Designing an antibody Fv against the ribonuclease P protein component

The target is the ribonuclease P protein component from Micrococcales.

Target sequence: MVVVQMRTHSMTDPGPTRVGFVVSKAVGDAVTRNRVKRILRHAVAARLSQIGEGQDIVIRALPSASHGVSTTGSRRLRAEVDTLLDRVCESSPSRPSPLVSR

Starting Fv, with each chain numbered sequentially: VH: EVKLEESGGGLVQPGGSMKLSCVASGITFSDNEFSWVRQSPEKGLEWVAEILTEDYDYATHYAASVKGRFTISRDDSKSSVYLQMNNLRPEDTGIYYCTTESDFFVLEFYWGQGTSLTVSS VL: DIVLTQSPASLAVSLGQRATISCRASESLSEGGFDYLNWFQQRPGQPPKLLIYAVSVLLSGVPARFSGSGSGTDFSLNIHPMEEDDTAMYFCQQDVTNVKTFGGGTKLEIK

This is the structural model for those sequences.
């Protein structure tokens, strides 16, 4: 239901992590799209401290994300975001970096 | 620094009209949705209206108590949000706050200082 | 509309003690594994500001002595230890849909 694209900032110029949401008209009407955006925001908000600083993240909702407004669909959408963010956190240098000490 | 400045409040008689304005700075205006929230001693906080970004067709939503009487609008070129209030009633009396929610930064929410509206004979 | 009932309406707490504010919803705020309940703080003479998002997520700059919990229809805001800066009105707010509602507020002050 979603794809994520991530790019890490330079280690010498870290800034706050920025999250952009793209929920196109193919997902549904403005009410549905706003609902999907709010679900994505909730999923990221709980994980933001684990992502750390210096990341650019764009979360794109695919047309099937319209099912995310149901109880079952919302849980699946959250699970997909958690899985993607787990992979981002595993590859991120935001955990102890030797460059900070030097 | 994010700053939301409301204006246009005052004293108005029942049945009258008033237009509130909110000028925003320190944010990328077009990436933000806006709301009006009012506060009175009798009713506490009450959400009034919202207007979404261009990506969401500037969709609007209203509380039942104001629907049909109030119109929220925005002018992205002026970094401004408006609330046109018609057929005003005494229960519309309160402090009106302009609020914003960022689509770009998670957990970025801001409130203005408010403008006072009194609807009284 | 979803009605939010806060209790108590007023609370006085000694410095260093625990303050607990309850919010009960007229219908479940849970949907799809999320609870759509937020907390606002309004200090005297200031506009409200968002304190806690989605039950338990503290906004930037909010001290760790604030915490939120609950699910479904029953939610709590806890402050421990109570400090002078915490004297304020506190409001719960639901955003399950685009039509948002607030609780009636709780006045918290130093005993």

All structures and binding outcomes here are predictions, with no measurement behind them.

The first mutant combines VH E101L and F105L in CDR-H3 with VL V96Y in CDR-L3. In the starting reference, VH E101 forms a salt bridge with target R41, VH F105 rests on target R18, and VL V96 makes backbone hydrogen bonds to target R35 and R38. Predicted binding is essentially unchanged, and the reference stays. Both leucines keep the packing and the tyrosine keeps the backbone bonds. The salt bridge disappears, suggesting that it is dispensable.

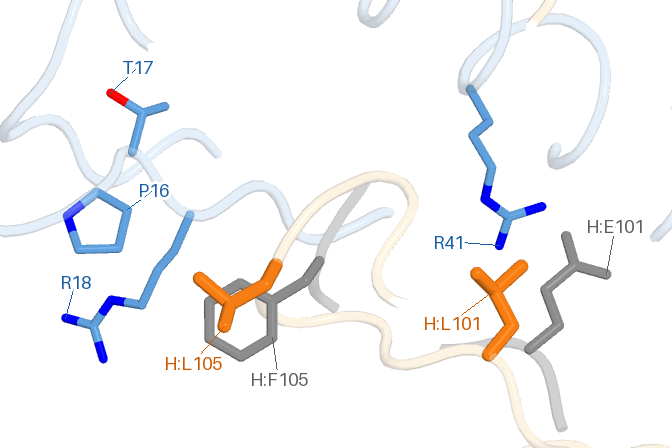
VH F105L and E101L near target R18 and R41, with old side chains gray, new ones orange and target residues blue. These views use one predicted model apiece and draw its polar contacts as dashes; only those that persist from model to model count as bonds in the text.

The next mutant carries VH Y56I, D57N and S102T with VL D95E. In CDR-H2, VH Y56 lies against target R33, N34 and K37, and VH D57 pairs with target K25. VH S102 and VL D95 make backbone hydrogen bonds to target R41 and R38, respectively. Predicted binding is reduced. The isoleucine reaches only target A30 and R33, the asparagine trades a salt bridge for a hydrogen bond, and the threonine has no stable contact. Any of these losses could contribute.

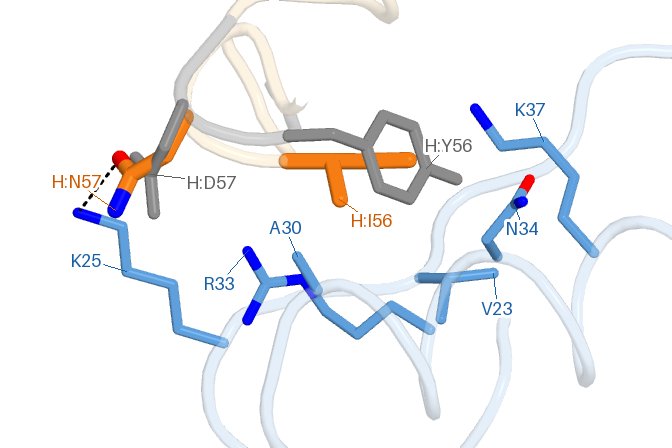
VH Y56I and D57N beside target K25, A30, R33, N34 and K37.

VH E101L returns, now with VL F34S and Y53F. VL F34 in CDR-L1 contacts target I39, H42 and R78, while framework VL Y53 lies against target H42 and A45 and hydrogen-bonds to the histidine. The combination is predicted to be beneficial and becomes the reference. The serine hydrogen-bonds to target R78, VL F53 covers target R41, H42 and A45, and VL D95 gains a hydrogen bond to target H42. These contacts may outweigh those lost, although no single change can be credited.

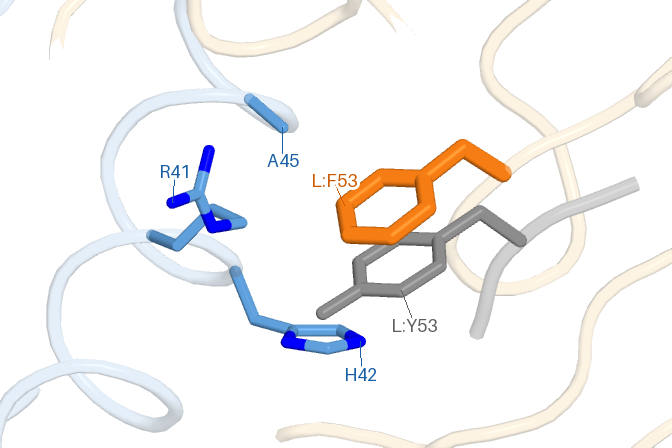
VL Y53F with target R41, H42 and A45.

VH Y56Q and VL F53L replace two rings, which lie on target R33, N34 and K37 and on target R41, H42 and A45. By the model, this mutant is far less likely to bind. It cannot be placed reliably on the target. Flat aromatic surfaces may suit these helical patches, but the two effects cannot be separated.

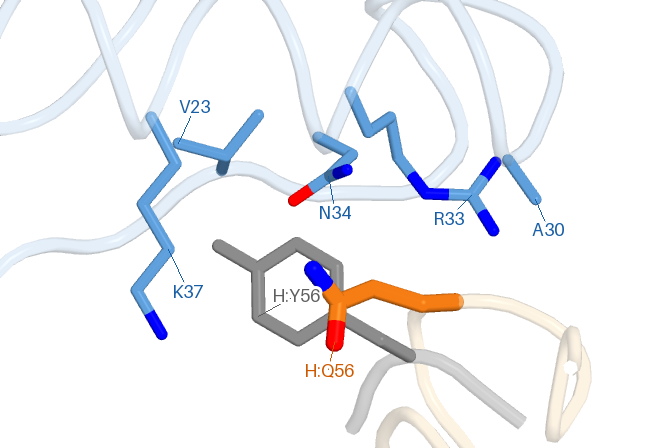
VH Y56Q with target R33, N34 and K37.

VH L52I and D55E both fall in CDR-H2. The leucine contacts target N34, and the aspartate holds target R33 by a salt bridge and a backbone hydrogen bond. The pair is predicted to be deleterious. The isoleucine only grazes the target, and the glutamate loses the salt bridge, although VH D57 picks one up with the same arginine. Branching and length may matter even when chemistry is conserved.

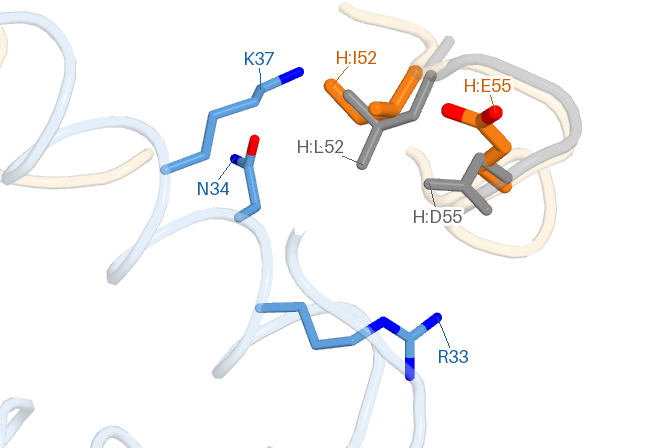
VH D55E and L52I beside target R33, N34 and K37.

Another mutant pairs VH L101F with VL T97S. The leucine rests on target R41, and the threonine brushes target R38. Predicted binding is about the same, and neither change is kept. Both replacements make much the same contacts as before, so a ring at VH 101 appears to add little.

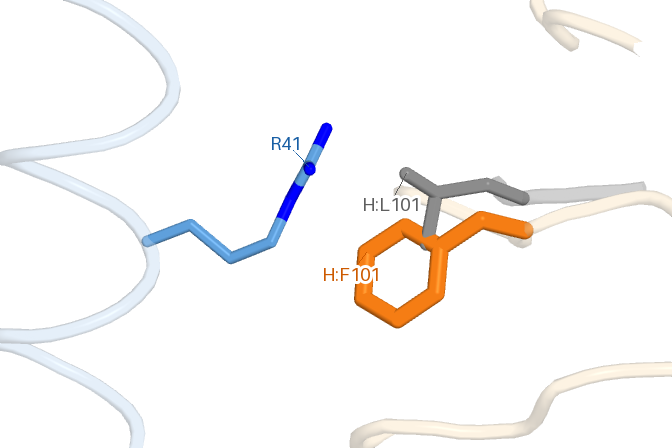
VH L101F beside target R41.

VH L52I, L101I and F104Y are combined with VL Y36F. The leucines touch target N34 and R41, respectively. VH F104 rests on target G20 and pairs its backbone with target V19, while VL Y36 contacts target R38 and H42. Predicted binding is reduced. All these contacts survive. VH S102 loses its bond to target R41, but it also does so in neutral mutants, so the contacts offer no clear explanation.

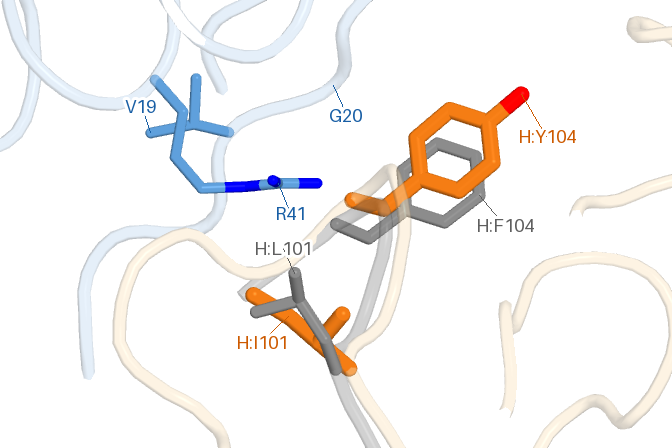
VH F104Y and L101I with target V19, G20 and R41.

VL G32L and N98R alter a CDR-L1 glycine that skims target T71, S74, R75 and R78, and a CDR-L3 asparagine hydrogen-bonded to target R38. The changes are predicted to be strongly deleterious. The leucine meets target I39 and S74, while the arginine gives up the hydrogen bond and merely brushes target V31. Positive charge probably suits this basic helix poorly, and the loop may need glycine's flexibility.

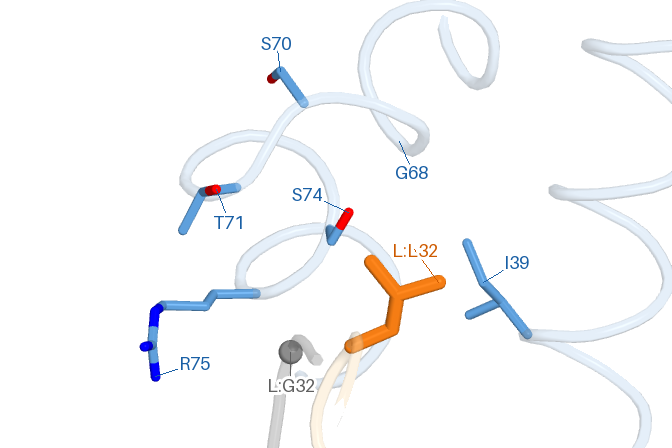
VL G32L among target I39, T71, S74 and R75.

VH E50S and D55E come next, with VL E31N. VH E50 lightly touches target N34, VH D55 pairs with target R33, and VL E31 pairs with target R35 while contacting S74. Predicted binding is greatly reduced. The serine has no lasting contact, the asparagine hydrogen-bonds to target S74, and both salt bridges vanish. VH D55E again loses its bridge, a plausible part of the cost.

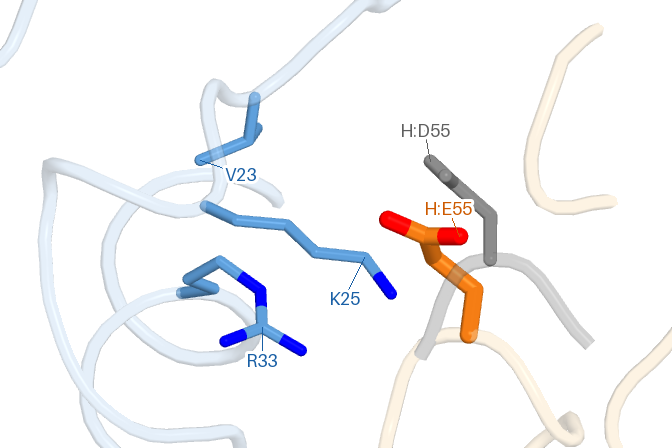
VH D55E with target V23, K25 and R33.

VH L101Y, S102Q and F105E are joined by VL G32N. VH L101 and S102 engage target R41, VH F105 lies on target P16 and R18, and VL G32 skims the target helix around S74. This mutant is much less likely to bind, by the model. No dependable arrangement of the complex emerges, leaving the cause unresolved.

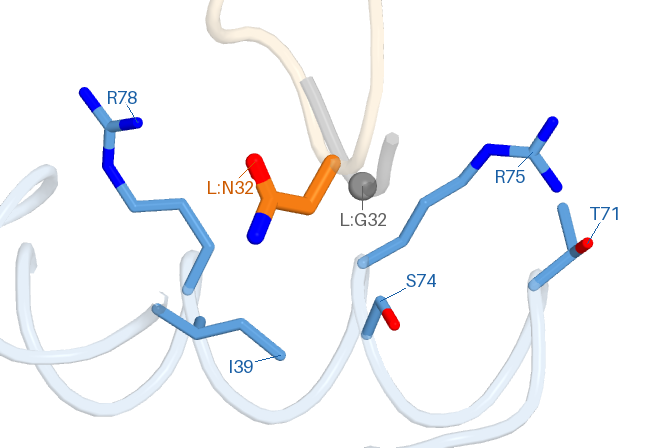
VL G32N near target T71, S74, R75 and R78.

VH V106I accompanies VL G32Y. The valine sits among target V19, F21, A45 and L48, whereas the glycine makes only glancing contacts. Predicted binding is reduced. The isoleucine extends to target V44 and the tyrosine lies on target T71 and R75, but VL D95 loses its hydrogen bond to target H42. The added bulk may disturb neighboring interactions.

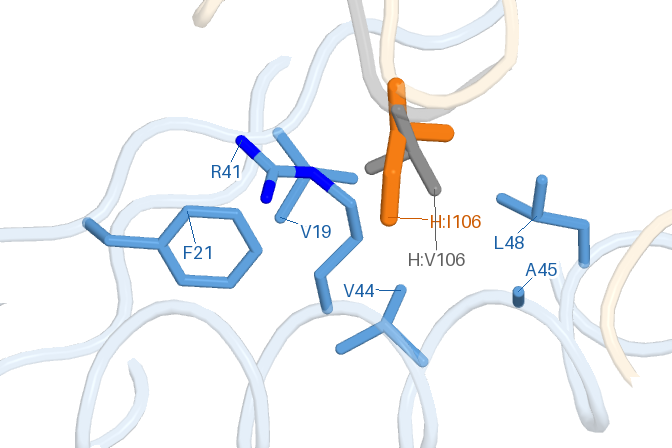
VH V106I among target V19, F21, V44, A45 and L48.

VH F105G and VL V96Y replace the ring on target P16 and R18 and the valine whose backbone bonds to target R38. Predicted binding is improved, and this mutant becomes the reference. The glycine takes over backbone pairing with target V19 from VH F104, VH D103 now pairs with the backbone of target F21, and the tyrosine adds a backbone bond to target R35. Glycine may let CDR-H3 align better with the target strand, although its effect is not isolated.

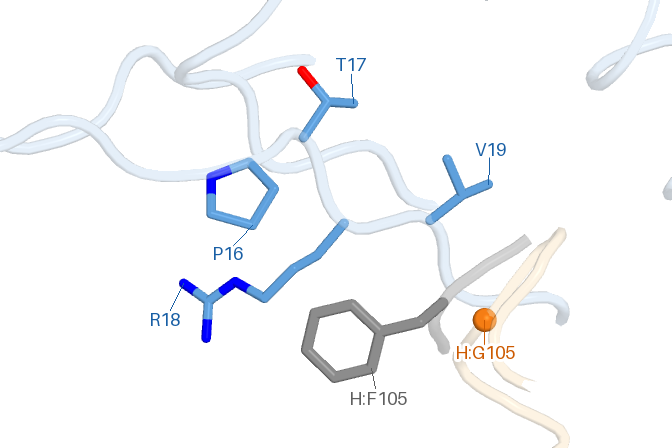
VH F105G alongside target P16, T17, R18 and V19.

VH Y56K is tried with VL L59Y and K100R. VH Y56 covers target R33, N34 and K37, VL L59 has no stable contact, and VL K100 lies near the like-charged target R38. The set is predicted to be highly deleterious. The new lysine touches only target K37, and VH D55 loses both bonds to target R33, while the VL replacements gain no contacts. Exchanging a ring for a positive charge beside basic residues is a likely cause.

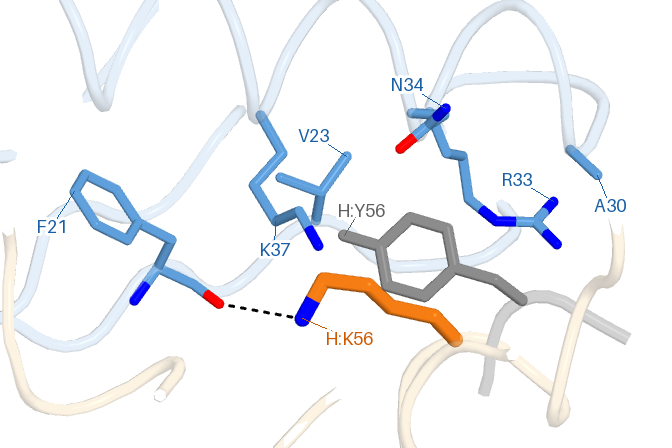
VH Y56K facing target R33, N34 and K37.

VH D57E and V106D are combined with VL E31M and A54G. In the reference, VH D57 only grazes target K25, and VH V106 occupies the nonpolar patch around target F21. VL E31 forms a salt bridge with target R35, and VL A54 brushes target H42. By the model, this mutant is more likely to bind, and it becomes the reference. The new aspartate leaves the patch, where VH L107 gains contact with target F21. The glutamate rests on target A30, the methionine meets target I39 and S74, and the glycine remains marginal. A shift in CDR-H3 seems to spare the aspartate from burial, and methionine may offset the lost salt bridge with packing that asparagine does not supply.

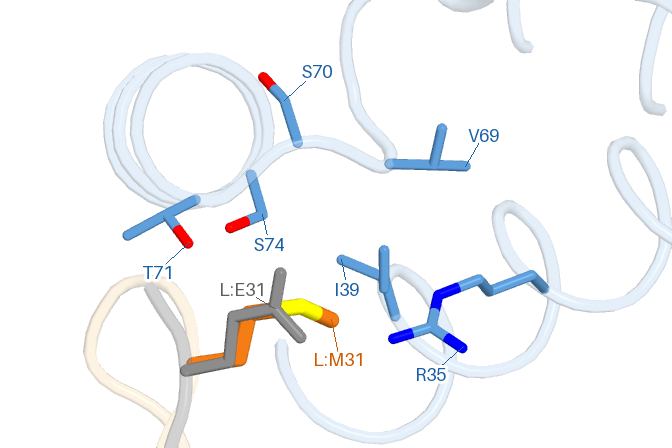
VL E31M near target R35, I39, T71 and S74.

VH Y56E, E57I and S102Y are introduced with VL D95E. VH Y56 and E57 contact the target helix between A30 and K37, VH S102 bonds to target R41, and VL D95 engages target R38 and H42. Predicted binding is sharply reduced. VH E56 forms a salt bridge with target K37, but VH D103 loses its own bridge to that lysine and its pairing with target F21. The isoleucine and tyrosine make little contact, while VL E95 keeps its hydrogen bonds. The new charge pair may simply displace an existing one.

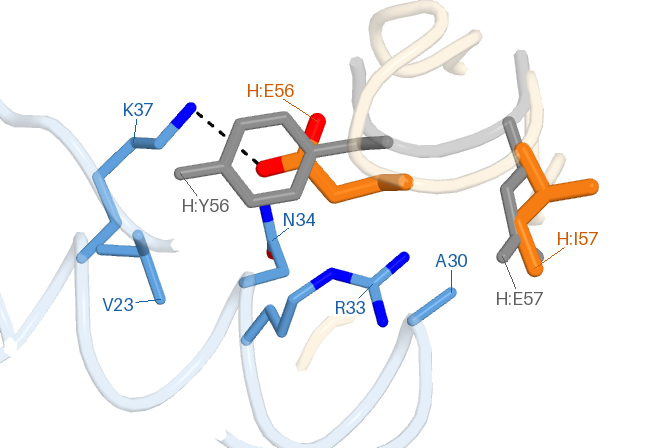
VH Y56E and E57I with target A30, R33, N34 and K37.

VH E33I and A59R replace a CDR-H1 glutamate paired with target K37 and a CDR-H2 alanine that skims target A30. The pair is predicted to be strongly deleterious. The model finds no reliable placement. Removing an acid and adding a base could both be unfavorable against this positively charged helix.

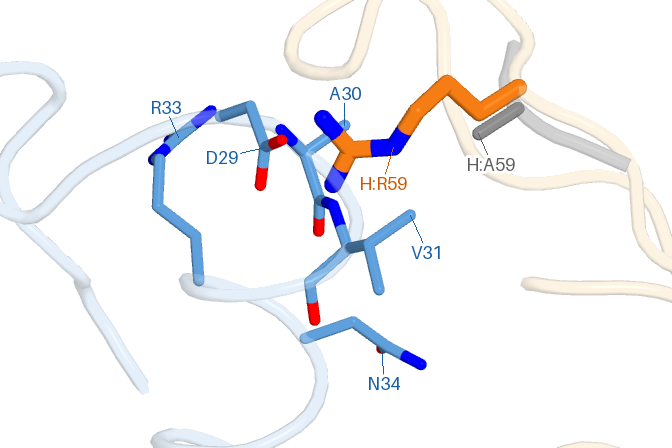
VH A59R, laid onto the reference's pose, near target D29, A30, V31, R33 and N34.

The best design carries VH D57E, E101L, F105G and V106D with VL E31M, F34S, Y53F, A54G and V96Y. Its predicted binding is greatly improved over the start, and its interface is modelled with confidence.

Final Fv: VH: EVKLEESGGGLVQPGGSMKLSCVASGITFSDNEFSWVRQSPEKGLEWVAEILTEDYEYATHYAASVKGRFTISRDDSKSSVYLQMNNLRPEDTGIYYCTTLSDFGDLEFYWGQGTSLTVSS VL: DIVLTQSPASLAVSLGQRATISCRASESLSMGGSDYLNWFQQRPGQPPKLLIFGVSVLLSGVPARFSGSGSGTDFSLNIHPMEEDDTAMYFCQQDYTNVKTFGGGTKLEIK

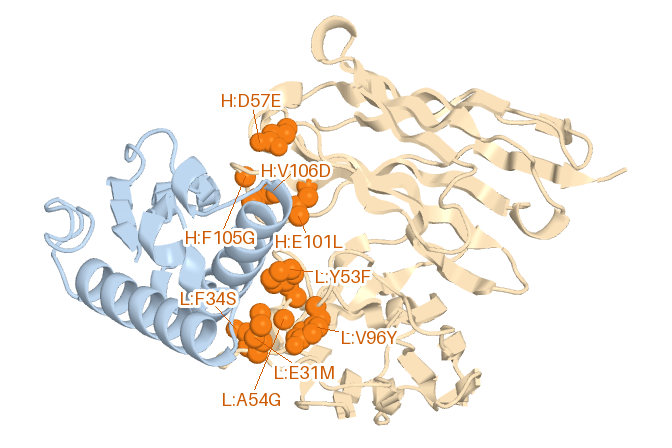
The whole final complex, with the target pale blue, the binder pale orange and side chains that differ from the start as orange spheres.

The predictions favor a binder that meets the target's basic helix with well-placed acids: VH E33 and D103 at target K37, VH D55 at target R33, and VL D95 at target R38 and H42. Aromatic rings at VH 56 and VL 53 cover the same helix, and leucine suffices at VH 101 against target R41. They also favor CDR-H3 backbone pairing with target V19 and F21, with glycine at VH 105 and nonpolar VH L107 on target F21, A45 and L48. In CDR-L1, VL M31 supplies packing on target I39, while the small VL G33 and S34 hydrogen-bond to target R78.

The predictions disfavor adding positive charge near the basic helix, removing the ring at VH 56, lengthening the aspartates at VH 55 and VL 95, and replacing VH L52, VH S102 or VL G32. Each of these preferences is inferred from mutants that carry several changes at once.